Designing a minibinder against chorismate mutase

How does a small helical protein grip a surface that is charged in some places and greasy in others? This site on chorismate mutase from Micromonosporaceae mixes arginines and leucines along its helices, beside a glycine-containing loop. A binder must cover nonpolar surface while giving polar groups partners to replace the water they lose. Every structure and outcome here is computed, and none is measured in an experiment.

Target sequence: MTTTALTGTNDGLNGTGTREEGAAEQIIDLRARIDEIDAALISLWKERAAISQRVGATRVASGGTRLVLSREREILDRFRNELGADGTQLALLILRAGRGALGTSAAAE

Starting binder, 70 residues: LIEEAARFIKRIPSMTADEAEREAQEIISAFEEEIRKGEITPEEIEEFNRYADLLADLIYEKIAEEERQQ

Predicted complex (target, then binder):
Amino acid sequence: MTTTALTGTNDGLNGTGTREEGAAEQIIDLRARIDEIDAALISLWKERAAISQRVGATRVASGGTRLVLSREREILDRFRNELGADGTQLALLILRAGRGALGTSAAAE
Amino acid sequence: LIEEAARFIKRIPSMTADEAEREAQEIISAFEEEIRKGEITPEEIEEFNRYADLLADLIYEKIAEEERQQ
């Protein structure tokens, strides 16, 4: 009994580094879910950036400035409060993406 | 006001993030009022927006730096 139970699964550890095939399947399922979450994050990032850039362009077209600093600080504070210092870093990147085309326009000259 | 924004940027390293944010908002609001009143050219609006983007980047980086130092 012990030989049968041990012959394939313990010595044949898969790429997950576990001794059980049930754990390997769980890790595969978890990774698939992470891949789905990553795709959603990327999609939402792009959508958010596009909407924010449209808001800025609308403000400029209406004769105002693009930047509403108090609004951006509210967003930064939200990310920091929910995610800590990593949230601050993420918000810096997200807010820069929302200002987007201005930086690339200067470079594209 | 564009020159004021440029001079302000040089002062940001000596300010706290809260001070810098408060003064930046005053500068932006003053420029918005000038736009409403008068004959600010599209070129001046674009130049100011480039400074405003730089202001935002510098202030937010200062916020992040202050968090790491505390």

Each round mutates the working design, meaning the best binder so far, and is compared with it. Mutations are always in the binder, and target residues are identified as such.

1. Q: Judge the L54E variant: does predicted binding to the target drop? A: No, it holds steady. L54, in helix 3, has no lasting contact with the target, so there is little direct interaction to lose. The variant cannot be placed reliably on the target, leaving the glutamate's contacts unknown. The starting binder remains the working design.

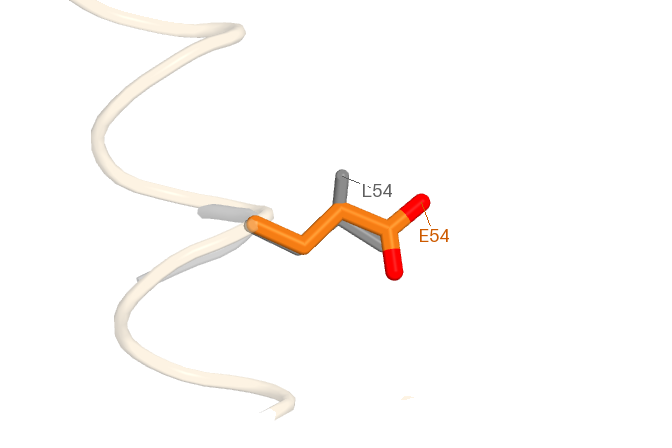
L54E, with no target residue near enough to draw; close-ups show the old side chain in gray, the new in orange and target residues in blue. Throughout, dashed lines are the polar contacts of just the one model drawn; the discussion ignores those that don't recur across predictions.

2. Q: Would the I45H variant be a stronger or a weaker candidate for binding? A: Neither; it is predicted to be equivalent. I45, in helix 3, grazes target V60 and G64, while histidine hydrogen-bonds to the backbone of that glycine. The bond may only repay the cost of taking polar groups out of water. I45 stays.

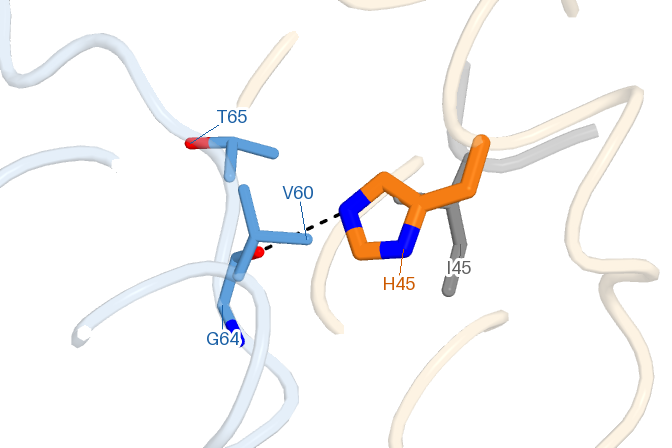
I45H beside target V60, G64 and T65.

3. Q: In what direction, if any, would I63M move predicted binding? A: No direction; it stays put. I63, in helix 3, rests against target R73. Methionine is also nonpolar and might serve similarly, but the modelled complex is too uncertain to show this. The mutation is not kept.

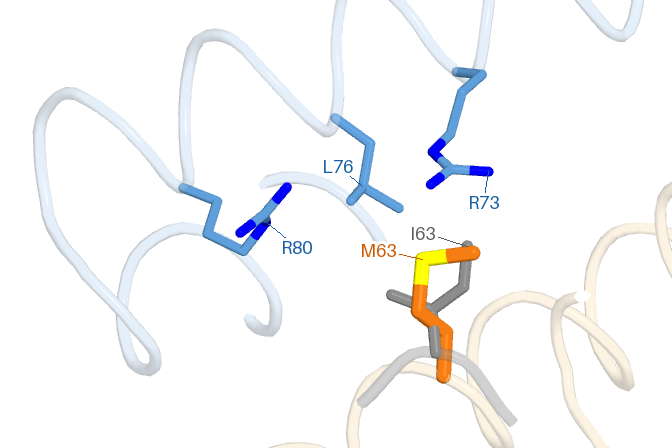
I63M beside target R73, L76 and R80.

4. Q: Does combining A24L, Q25F and A56L enhance binding? A: No, it reduces predicted binding. In helix 2, A24 and Q25 brush target L69, with Q25 also near target S70; in helix 3, A56 sits against target L67. All three replacements are larger and could crowd this patch, but no reliable placement emerges to show that, and no single mutation can be blamed. All are dropped.

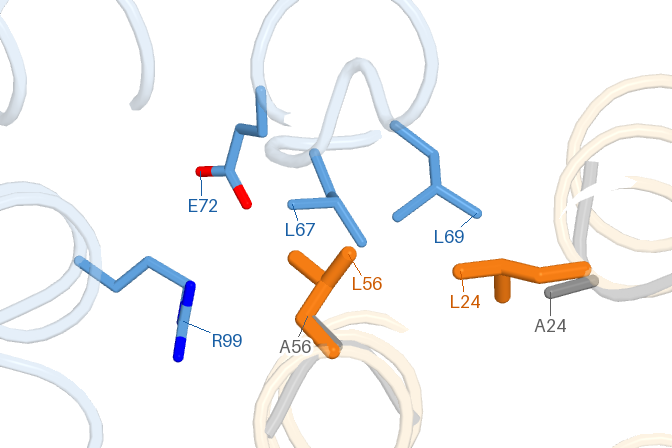
A56L and A24L laid onto the earlier design's pose, with target L67, L69, E72 and R99.

5. Q: Good or bad for binding: E32N, I45V, A56Y and E67I together? A: Neither good nor bad, by prediction. The binder shifts on the target. Position 32, in helix 2, trades a salt bridge to target R59 and a hydrogen bond to target T65 for bonds to the backbone of target L102 and T104. V45 skims target G103, and Y56 reaches beyond target L67 to R99 and L102. I67 lies against target L76 and D77, giving up the glutamate's polar links to target R80 and T88. Gains and losses seem to cancel, and the working design stands.

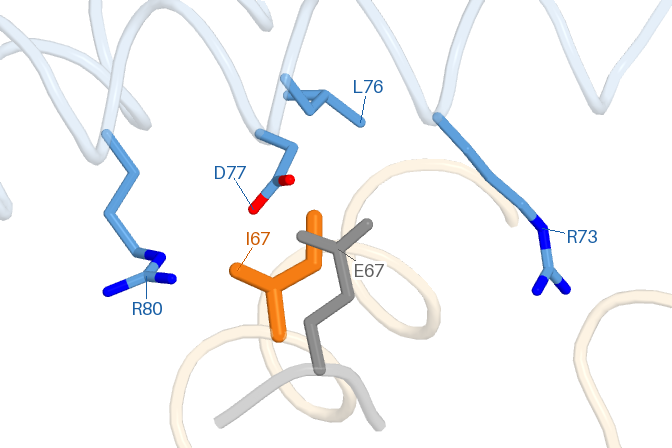
E67I, with the old binder laid onto the new pose, beside target R73, L76, D77 and R80.

6. Q: True or false: relative to the working design, Q25L would favor binding. A: False; predicted binding is unaffected. Leucine settles against target L69, which glutamine only brushes. Pairing leucines makes chemical sense, but brings no clear benefit here, so Q25 stays.

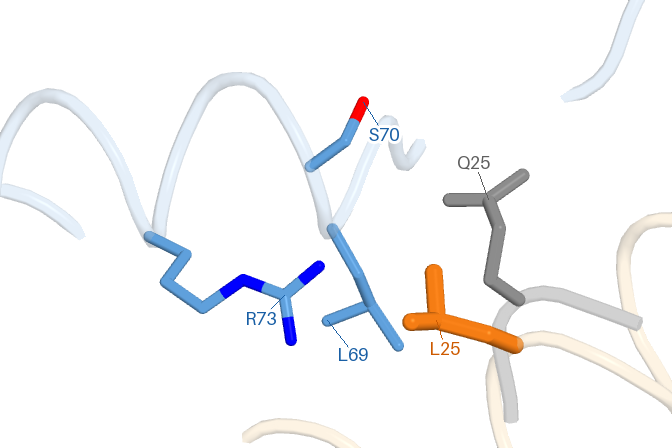
Q25L beside target L69, S70 and R73.

7. Q: Judge the variant with A52L, L54E and Y60M: does predicted binding drop? A: No, it climbs. All three lie in helix 3. L52 covers target T65 as well as L67, which alanine already meets. M60 keeps the tyrosine's contacts with target L69, E72 and L76 and adds R73, but loses target L92, L95 and the hydrogen bond to E72. E54 makes no lasting contact, while binder N49 gains a hydrogen bond to the backbone of target G64. A snugger fit against the loop is a plausible cause, though this round cannot divide the credit. All three are carried forward.

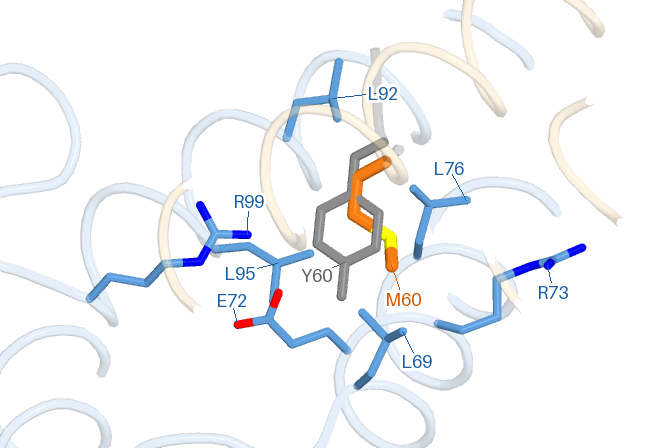
Y60M among target L69, E72, R73, L76, L92, L95 and R99.

8. Q: Would the I40A variant be a stronger or a weaker candidate? A: Stronger, the prediction suggests. Position 40 lies in a binder loop, where neither side chain holds on to the target, so the contacts do not explain the gain. A40 joins the working design.

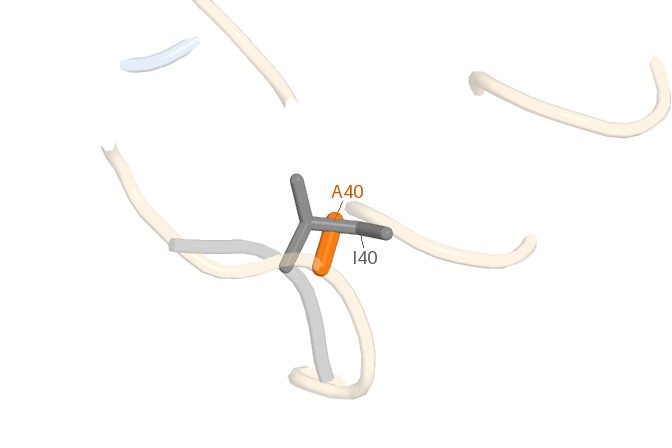
I40A, with no target residue near enough to draw.

9. Q: In what direction, if any, would Q25L, S29A, E34K and K37R move predicted binding? A: Upward. Of these helix 2 positions, only 25 engages the target, its leucine again meeting target L69. Since Q25L alone makes no difference in round 6, the gain may depend on its companions or on the changed background. All four are kept.

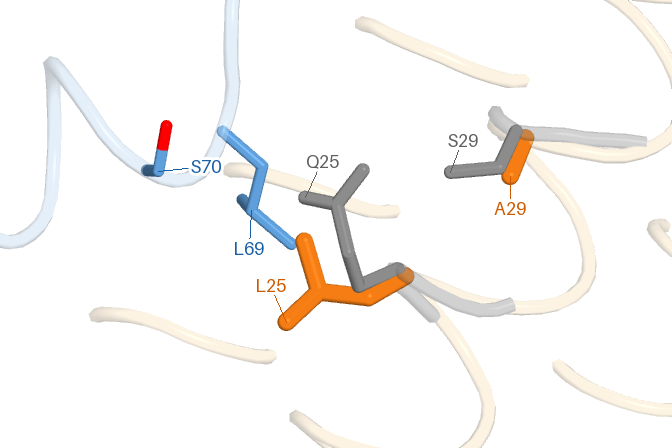
Q25L and S29A with target L69 and S70.

10. Q: Does the L52T variant enhance binding? A: No, it sharply reduces predicted binding. Leucine lies against target T65 and L67, whereas the shorter, more polar threonine hardly reaches the latter. Binder N49 also loses its bond to target G64, though its backbone gains one to target R66. The loop seems to need leucine's nonpolar bulk, and L52 stays.

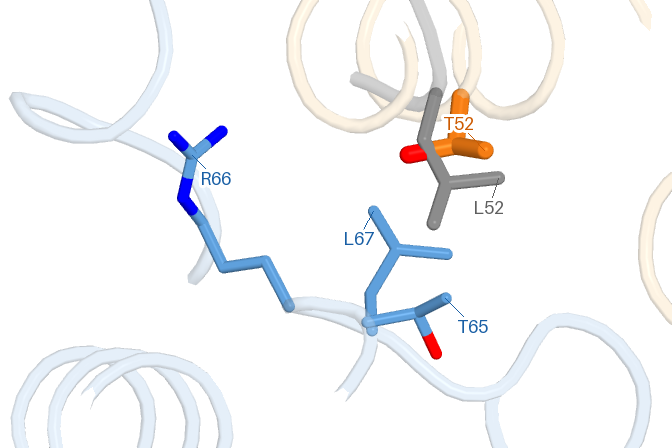
L52T beside target T65, R66 and L67.

11. Q: Good or bad for binding: L25Y, A56N, E61N and A64L together? A: Very bad, by prediction. Y25 adds contact with target S70, N56 hydrogen-bonds to target E72, and L64, in helix 3, spreads from target L92 onto T88 and Q89. However, nearby N61 forfeits the glutamate's salt bridge to target R96, and binder M60 leaves target L69. The lost charge pair and a polar N56 among the target's leucines may outweigh the additions. None is kept.

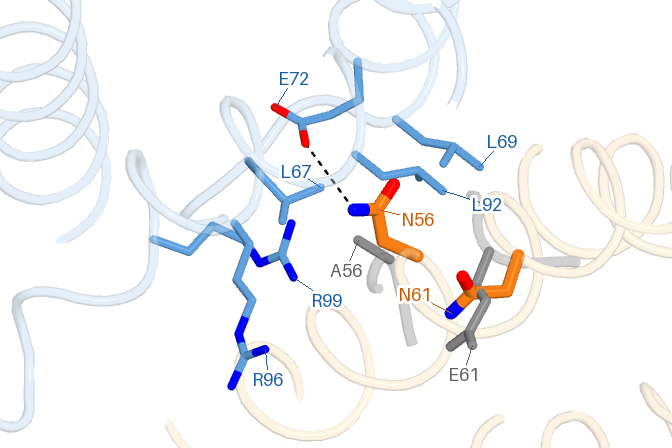
A56N and E61N with target L67, L69, E72, L92, R96 and R99.

12. Q: True or false: L25K, I35Y and R68K together would favor binding. A: False; they are predicted to disfavor it strongly. K25 only skims target L69, where leucine fits closely. Y35, in helix 2, presses closer to target G63, and K68, in helix 3, loses a faint contact with target Q89. Binder N49 also lets go of target G64 and T65. Looser contact with the target's leucine and loop may be responsible, and the set is discarded.

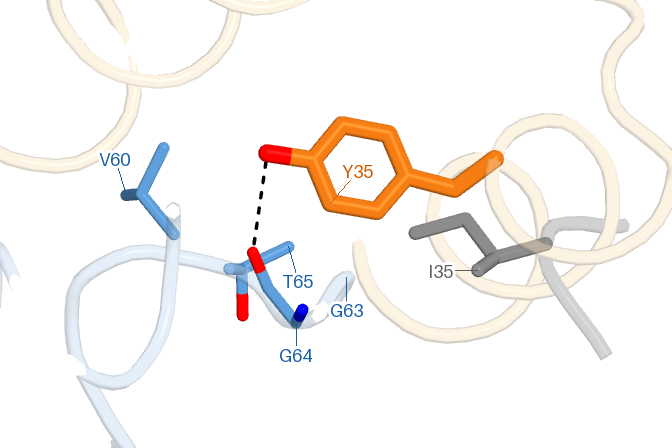
I35Y beside target V60, G63, G64 and T65.

13. Q: Judge the variant with L25Y, A56G and E67Q: does predicted binding drop? A: Yes, steeply. Y25 still meets target L69, but G56 nearly loses touch with target L67 and R99, and glycine tends to destabilize helices. Q67, in helix 3, hydrogen-bonds to target D77 and R80, removing a repulsion from the first but also a salt bridge to the second. These effects cannot be separated, and the working design stands.

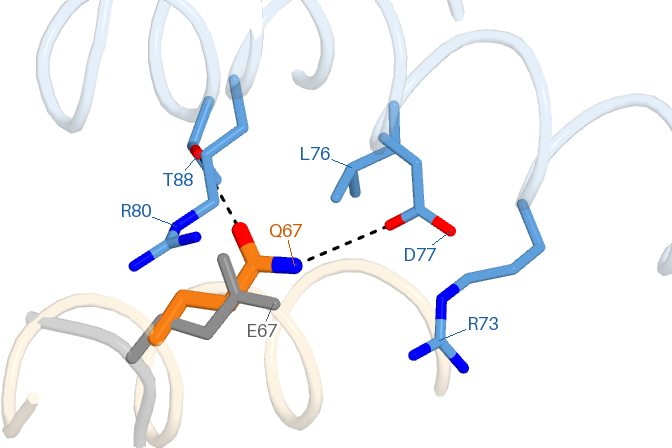
E67Q among target R73, L76, D77, R80 and T88.

14. Q: Would L52Q, I63S and A64T make a stronger or a weaker candidate? A: Much weaker, the prediction suggests. L52 rests on target T65 and L67, I63 on target R73, and A64 on target L92. Making all three polar probably erodes that packing, although the variant's placement is too uncertain to read new contacts. None is adopted.

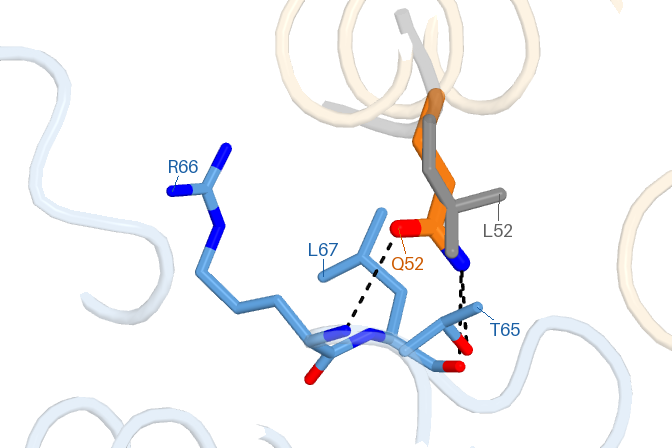
L52Q beside target T65, R66 and L67.

15. Q: In what direction, if any, would F8L move predicted binding? A: Upward. Neither residue at this helix 1 position steadily touches the target, and binder M60 even loses contact with target L69. The interface does not explain the gain, which might come from packing within the binder. L8 is carried forward.

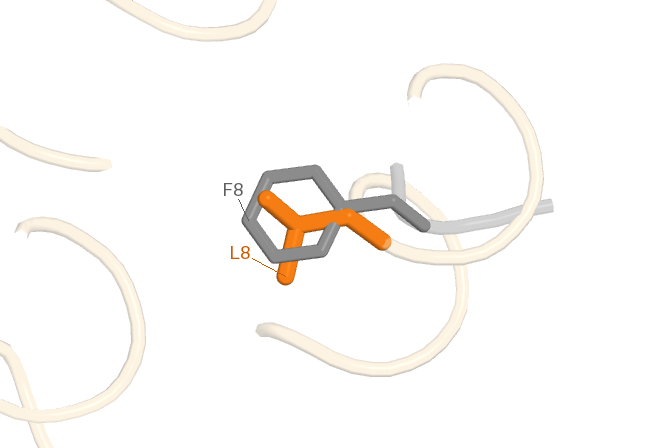
F8L, with no target residue near enough to draw.

16. Q: Does the L52A variant enhance binding? A: No, it greatly reduces predicted binding. Alanine here keeps neither of leucine's contacts with target T65 and L67. This reversal isolates one mutation from round 7, and because alanine is also nonpolar, it suggests that reach matters at this position. L52 is retained.

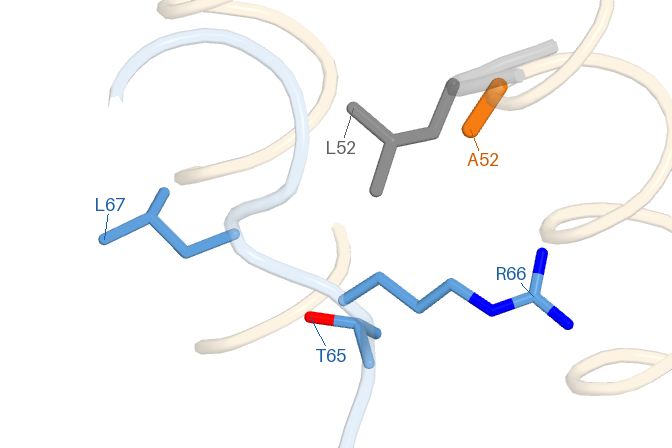
L52A beside target T65, R66 and L67.

17. Q: Good or bad for binding: I45L, N49Q and L52S together? A: Bad, with a large predicted loss. L45 gives up light contact with target G63 and G64. Q49, in helix 3, preserves the asparagine's hydrogen bonds to the backbone of target G64 and R66. S52 touches target T65, but both it and binder A56 lose target L67. Given rounds 10 and 16, position 52 is the likeliest cause, though it is not isolated here. All three are dropped.

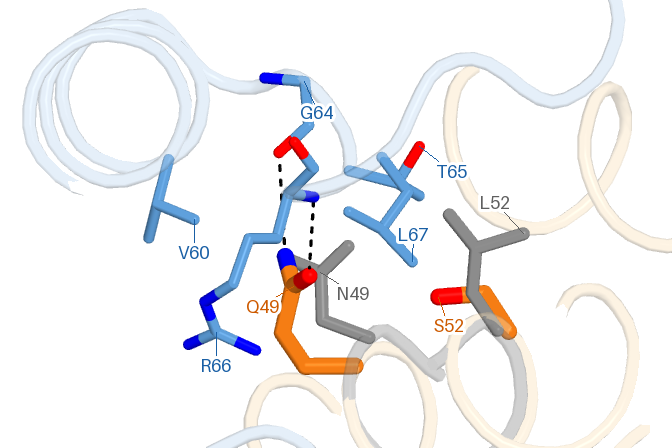
N49Q and L52S with target V60, G64, T65, R66 and L67.

18. Q: True or false: relative to the working design, S14N would favor binding. A: False; binding is expected to be unaffected. One small polar residue replaces another in helix 1, and neither engages the target. S14 stays.

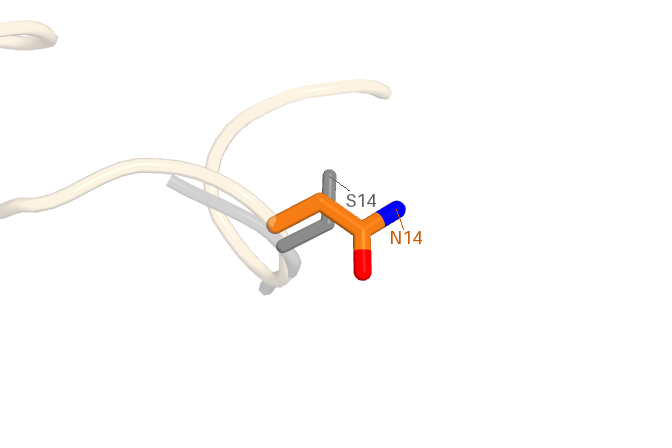
S14N, with no target residue near enough to draw.

19. Q: Judge the variant with L25E, N49D and A64E: does predicted binding drop? A: Yes, by a wide margin. E25 hydrogen-bonds to the backbone of target S70, and E64 to the target's Q89, but they bring charge against target L69 and L92. D49 still touches target R66 yet loses the hydrogen bonds to the loop, plausibly because aspartate lacks asparagine's side-chain donor. Either effect could contribute, and the set is not kept.

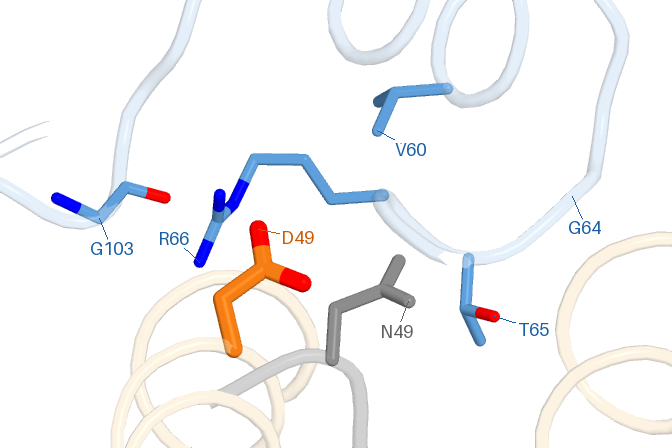
N49D with target V60, G64, T65, R66 and G103.

The best design overall is the working design from round 15, which is predicted to bind far better than the start. It carries F8L, Q25L, S29A, E34K, K37R, I40A, A52L, L54E and Y60M.

Final sequence: LIEEAARLIKRIPSMTADEAEREALEIIAAFEEKIRRGEATPEEIEEFNRYLDELADLIMEKIAEEERQQ

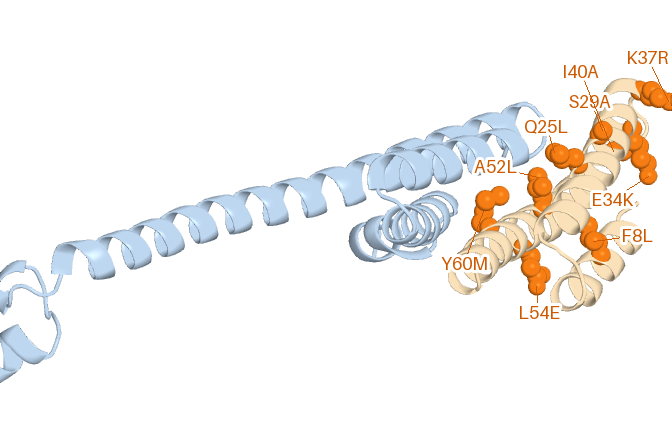
The whole final complex, with the target in pale blue, the binder in pale orange and side chains that differ from the start as orange spheres.

What does this target want from a binder? The predictions most clearly favor a sizeable nonpolar side chain at position 52, where leucine covers target T65 and L67. Beside it, the amide of N49 bonds to the target loop's backbone, and small A56 fits against target L67 and R99. Nonpolar packing continues with L25 and I28 on target L69, I35 and F48 on the loop, M60 on target L76 and L95, and I63 on target R73.

Around that core, the favored design pairs acids with the target's arginines: binder E21 with R73, D53 with R66, D57 with R96 and R99, E61 with R96, and E67 with R80. None of these pairs is tested alone. The predictions also favor L8 and A40, for reasons the contacts do not reveal.

Above all, the predictions argue against a smaller or more polar residue at position 52. With less certainty, since the mutations come in groups, they disfavor charge or tyrosine at 25, aspartate at 49, and glycine or asparagine at 56. Several variants gain hydrogen bonds and still fare far worse, so weigh each new contact against the packing and charge pairs given up for it.